Interviewer: The target is a DUF2795 domain-containing protein from Halorubraceae: MTSEVHLSRVEDEFREHSYPVAHEDLVDSCAGTTVLFADGDADLGELVADIDQERFESAEDAFTALQNVLPIEALGEPGQSDGDA

The starting design is a 92-residue minibinder: SLEEERAEEIREILREELREEFLYLRENLNADISDSFIDKSIENTADNVIKKGLSPEVIRSVFRDLPEEKPESEDYAIEYIVKIKNRILQAQ

Backbone model:
Amino acid sequence: MTSEVHLSRVEDEFREHSYPVAHEDLVDSCAGTTVLFADGDADLGELVADIDQERFESAEDAFTALQNVLPIEALGEPGQSDGDA
Amino acid sequence: SLEEERAEEIREILREELREEFLYLRENLNADISDSFIDKSIENTADNVIKKGLSPEVIRSVFRDLPEEKPESEDYAIEYIVKIKNRILQAQ
Repeated sequence: MTSEVHLSRVEDEFREHSYPVAHEDLVDSCAGTTVLFADGDADLGELVADIDQERFESAEDAFTALQNVLPIEALGEPGQSDGDA
Repeated sequence: SLEEERAEEIREILREELREEFLYLRENLNADISDSFIDKSIENTADNVIKKGLSPEVIRSVFRDLPEEKPESEDYAIEYIVKIKNRILQAQ
């Protein structure tokens, strides 16, 4: 549905749900949404699928959990290539 | 206990250093970051650091060695924080 979002906007995407939301439902809803990083991208549904949590109590809860499973190699080092330039 | 003192020192370092990074992003890039989110992110990071048994000195060195370059826009603010958190959790 939504095609592409930056990581900073993912919590807003999660806010489009009613909470609590089941892990499986969030995965299915987020499939096909691309999260853009400075040096790469990933499918939001696949990222949510990596979270080991059965239910999310709020968008903030989901987003905090998401940050713990983000792929390190896709993110790079702090201060490295942050932005369009 | 020594374990509890080390844990509290780690929390203090992160409350000081990570919060300063969050505040920079909010103030200078207008990132939409609430105080509640900052507090939860710091506590989550601290819990993970304590669980891995990392030392306060290692955490201090990560912040000391951070590049001076900051993200150019709010679009990259959270990504920047996550990069710092990952660097901390991979430090040894």

How does it sit?

Designer: Every structure and outcome here is a prediction, with no binding measurements behind it. The binder's helix 2 lies against target E60, F63 and N68. A loop meets target H6, S8 and R9, then leads into helix 4, which covers a hydrophobic patch including target L7, L70 and L75. This design is our first template, the best so far against which a variant is judged.

Interviewer: What does K40→R/A77→N do to the binder?

Designer: The pair is predicted to be deleterious. K40 forms a salt bridge with target E60, while A77 only grazes target S8. The variant has no reliable placement, so neither mutation can be singled out.

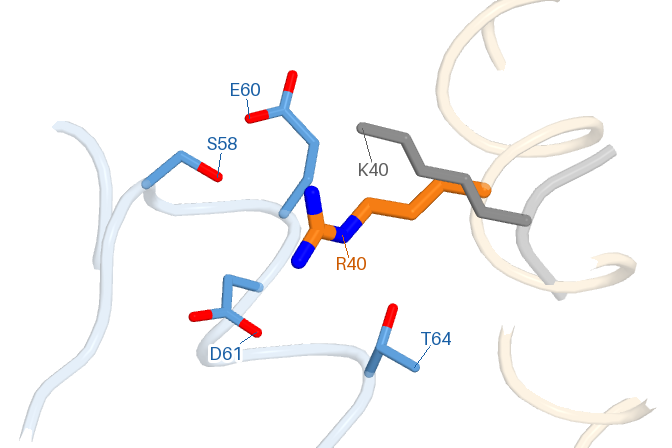
K40→R, with the old side chain gray, the new one orange, and target E60, D61 and T64 blue. Each close-up shows one of several predicted models, with close polar atoms joined by dashes; the description keeps to bonds found in a majority of the models.

Interviewer: And N48→Q/D75→G?

Designer: That variant is less likely to bind, by the model. In the template, N48 hydrogen-bonds to target N68, and loop residue D75 meets target H6 and S8. A longer amide might misalign, or glycine might loosen the loop, but the new pose is too uncertain to tell.

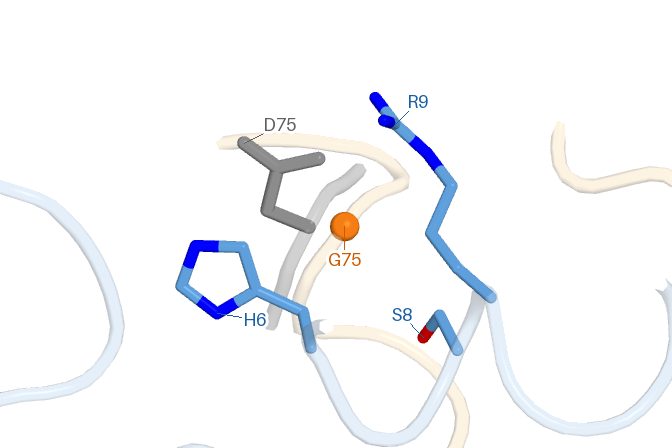
D75→G beside target H6, S8 and R9.

Interviewer: What about E79→D, in helix 4?

Designer: The modelled interface improves, making this the template. Aspartate keeps the hydrogen bond to the target's A38 backbone and rests against target L7, F37 and A38. Unlike glutamate, it avoids sitting near target D82, which may ease repulsion. The binder also shifts: S41 gains a hydrogen bond to target Q67, while K40 loses its salt bridge and N44 its hydrogen bond.

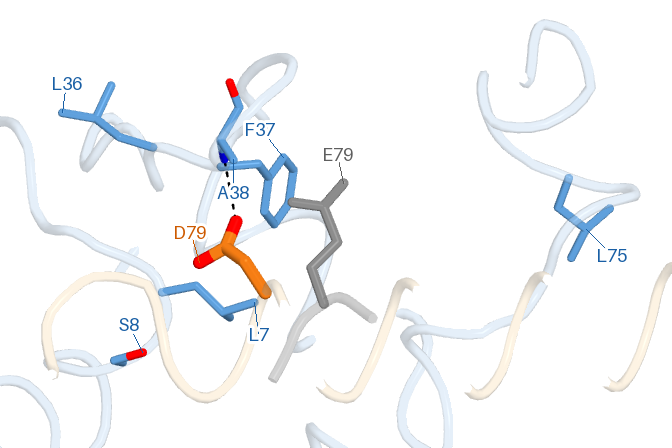
E79→D among target L7, F37, A38 and L75.

Interviewer: How does N44→L fare in helix 2?

Designer: It is predicted to be deleterious. N44 lies against target N68, and leucine would offer that amide no polar partner. This is only an inference, since the variant cannot be placed with confidence.

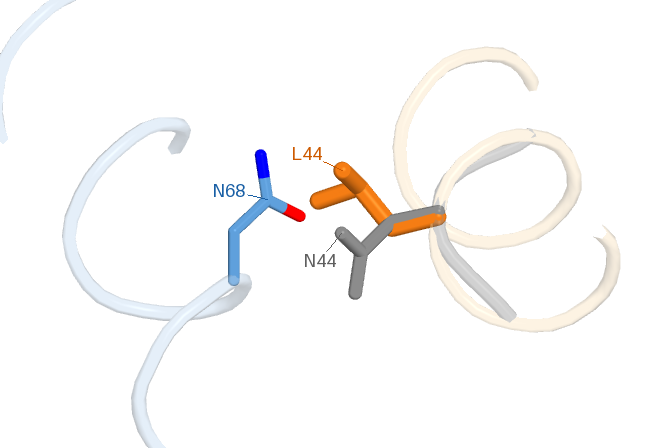
N44→L near target N68, overlaid on the template's pose.

Interviewer: And S41→T, a turn away?

Designer: The modelled interface deteriorates. Serine's hydrogen bond to target Q67 gives way to a glancing contact. Threonine retains a hydroxyl, but its extra methyl may turn that group away.

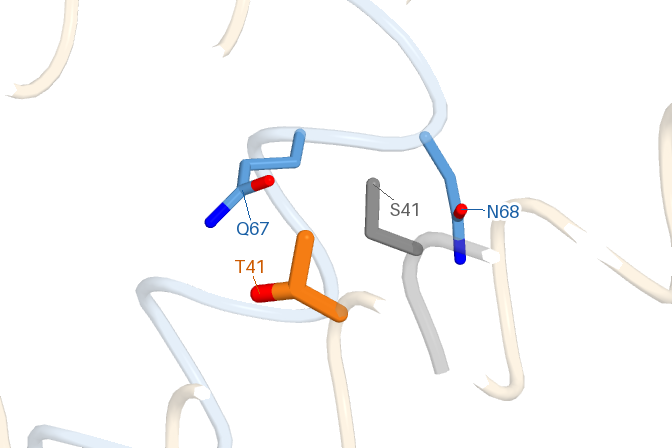
S41→T beside target Q67 and N68.

Interviewer: What happens with N44→I?

Designer: By the model, binding becomes less likely. Isoleucine touches target Q67 as well as N68, so lost contact is no explanation. Together with leucine, it suggests that this polar surface prefers a polar neighbour.

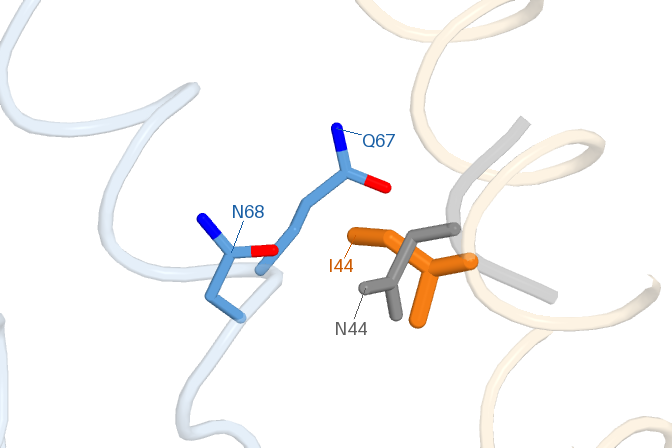
N44→I with target Q67 and N68.

Interviewer: What about binder F37→V/D79→Y?

Designer: This is predicted to be strongly deleterious, and no dependable pose emerges. Binder F37 covers target F63, T64 and Q67, while D79 bonds to the target's A38 backbone. Valine may be too short or tyrosine too bulky; their effects cannot be separated.

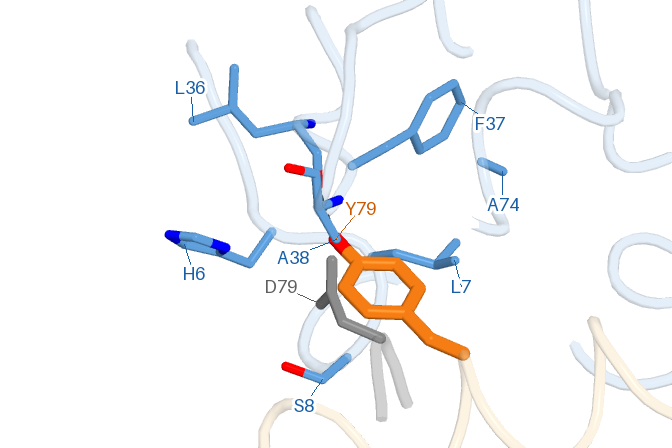
D79→Y among target L7, F37 and A38.

Interviewer: And Y76→S/I78→Y, where the loop enters helix 4?

Designer: The variant is far less likely to bind, by the model. Y76 rests on target H6 and A38, and I78 on target L7, S8 and F63. Removing one ring could cost packing and adding another could crowd the patch, though the variant's placement is unresolved.

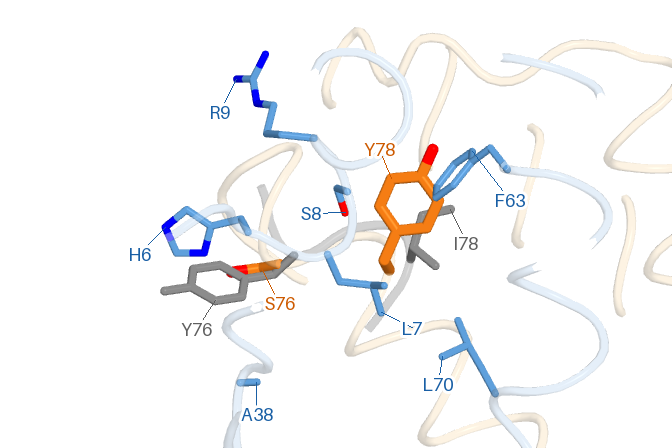
Y76→S/I78→Y on the template's pose, with target H6, L7, S8, A38 and F63.

Interviewer: How about binder F37→L/I78→M?

Designer: The pair is predicted to be beneficial and is carried forward. Leucine keeps only the contact with target F63. Methionine preserves isoleucine's contacts, including the backbone hydrogen bond to target S8, and also reaches target Q67. The pose shifts, bringing binder S36 and K40 against target E60. More flexible side chains may settle better around F63, but the credit belongs to the pair.

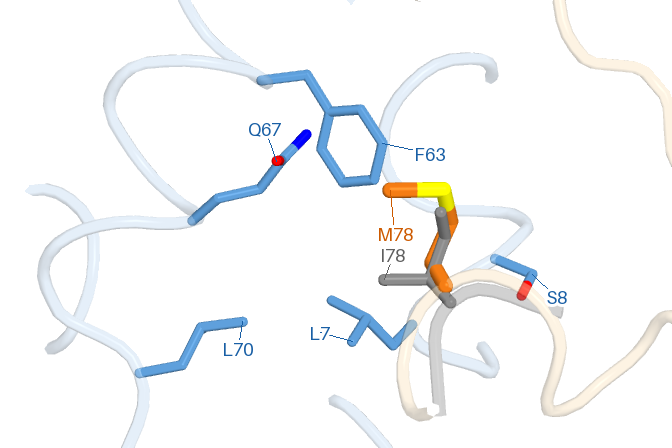
I78→M among target L7, S8, F63 and Q67.

Interviewer: What does R87→H do, late in helix 4?

Designer: It is predicted to be neutral, so arginine stays. R87 has no consistent partner in this template, and histidine merely brushes target P78, so there seems little to gain or lose.

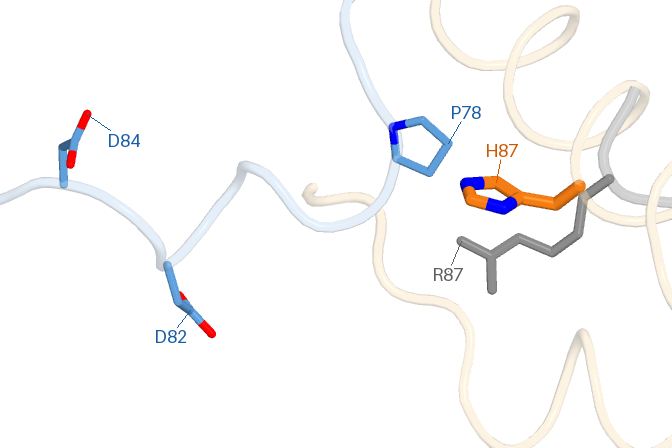
R87→H near target P78, D82 and D84.

Interviewer: And V82→N, in the middle of that helix?

Designer: The modelled interface deteriorates sharply. Valine nestles among target Q67, L70 and L75, whereas the variant finds no convincing pose. Burying an amide against leucines probably costs hydrogen bonds to water without replacing them.

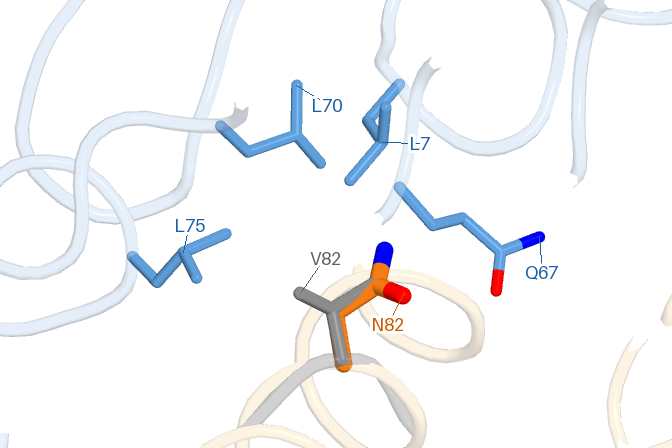
V82→N on the template's pose, with target Q67, L70 and L75.

Interviewer: What about N86→Y, one turn along?

Designer: This variant is more likely to bind, by the model, and becomes the template. Asparagine scarcely reaches target I72 and L75, while tyrosine lies against I72. Covering that hydrophobic side chain may outweigh the loss of the hydrogen bond between binder S41 and target Q67.

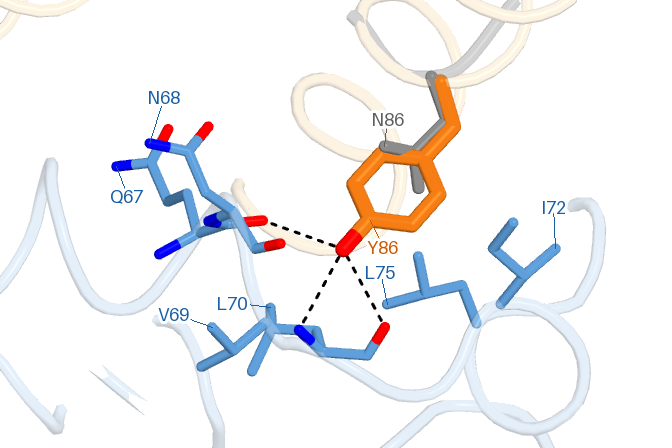
N86→Y beside target Q67, L70, I72 and L75.

Interviewer: And its neighbour, K85→Q?

Designer: The mutation is predicted to be beneficial and joins the template. Both side chains hydrogen-bond to target Q67, but with glutamine, binder S41 regains its own bond there. A neutral amide, able to donate and accept, may help Q67 engage both partners.

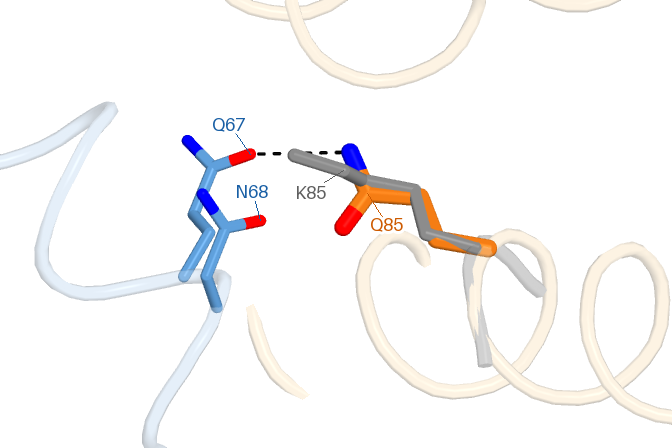
K85→Q with target Q67 and N68.

Interviewer: How does S41→H fare?

Designer: Binding becomes much less likely, by the model. Histidine still hydrogen-bonds to target Q67, but binder Q85 no longer does. As with threonine, extra bulk seems to disturb an arrangement that suits serine.

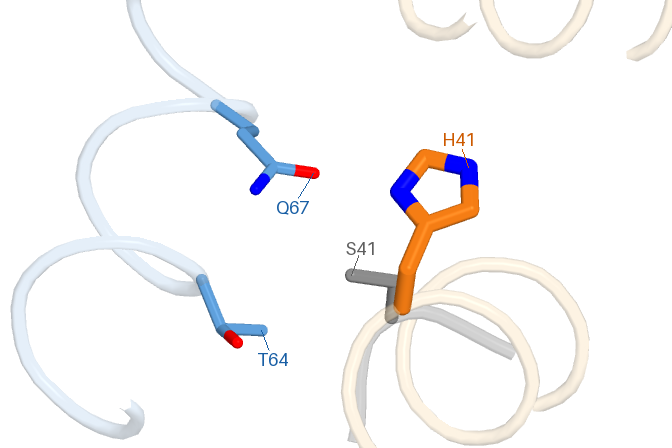
S41→H beside target T64 and Q67.

Interviewer: What about S36→Y, early in helix 2?

Designer: The modelled interface deteriorates greatly. Serine only skims target E60, while tyrosine spreads over target E60, D61 and T64. Meanwhile binder K40 leaves E60, and Y86 loses a hydrogen bond it makes in the template to the target's Q67 backbone. The ring may displace more useful contacts while shielding acidic groups from water.

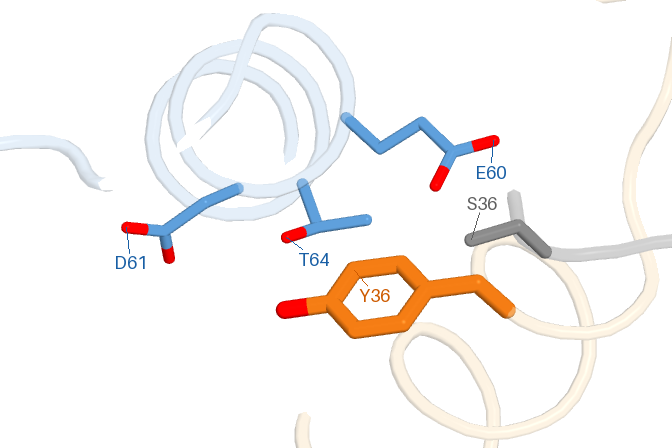
S36→Y with target E60, D61 and T64.

Interviewer: And Y76→H, in the loop?

Designer: It is predicted to be deleterious. Tyrosine's packing against target H6 and A38 dwindles to light contact, presumably because histidine is smaller and more polar. A new hydrogen bond from binder S36 to target E60 does not make up for it.

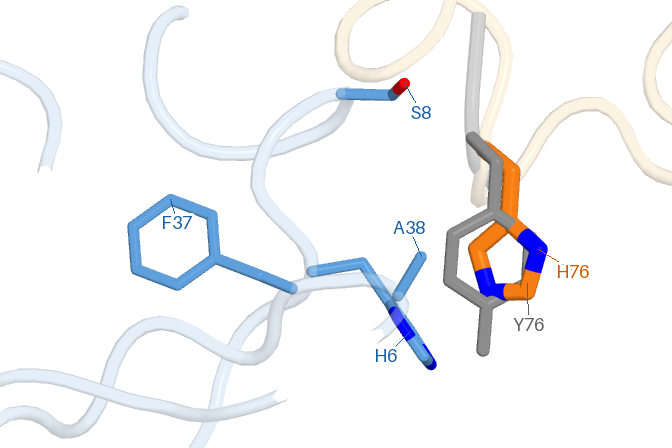
Y76→H near target H6, S8 and A38.

Interviewer: Which design comes out best overall?

Designer: The one carrying F37→L/I78→M/E79→D/K85→Q/N86→Y. By the model, it is far more likely to bind than the starting design, and its interface is predicted with confidence. Its sequence is: SLEEERAEEIREILREELREEFLYLRENLNADISDSLIDKSIENTADNVIKKGLSPEVIRSVFRDLPEEKPESEDYAMDYIVKIQYRILQAQ

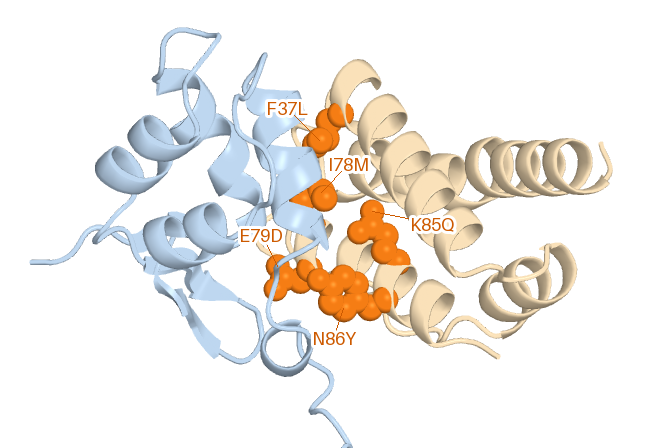
The final complex, with the target pale blue, the binder pale orange and the mutated side chains as orange spheres.

Interviewer: So what does this target want from a binder?

Designer: The predictions favor a hydrophobic centre: binder L37 and M78 around target F63, V82 against target L70 and L75, and Y86 over target I72, where it also bonds to the target backbone. Beside this, they favor a loop whose backbone hydrogen-bonds to target S8, a large ring at binder 76 against target H6 and A38, and a short acid at binder 79 meeting the A38 backbone.

The polar edge is best served by a small serine at binder 41 and glutamine at 85, sharing target Q67, with asparagines at 44 and 48 facing target N68. On the binder, the predictions argue against a polar residue at 82, aliphatic ones at 44, and added bulk at 36 or 41, even when the new side chain touches more of the target.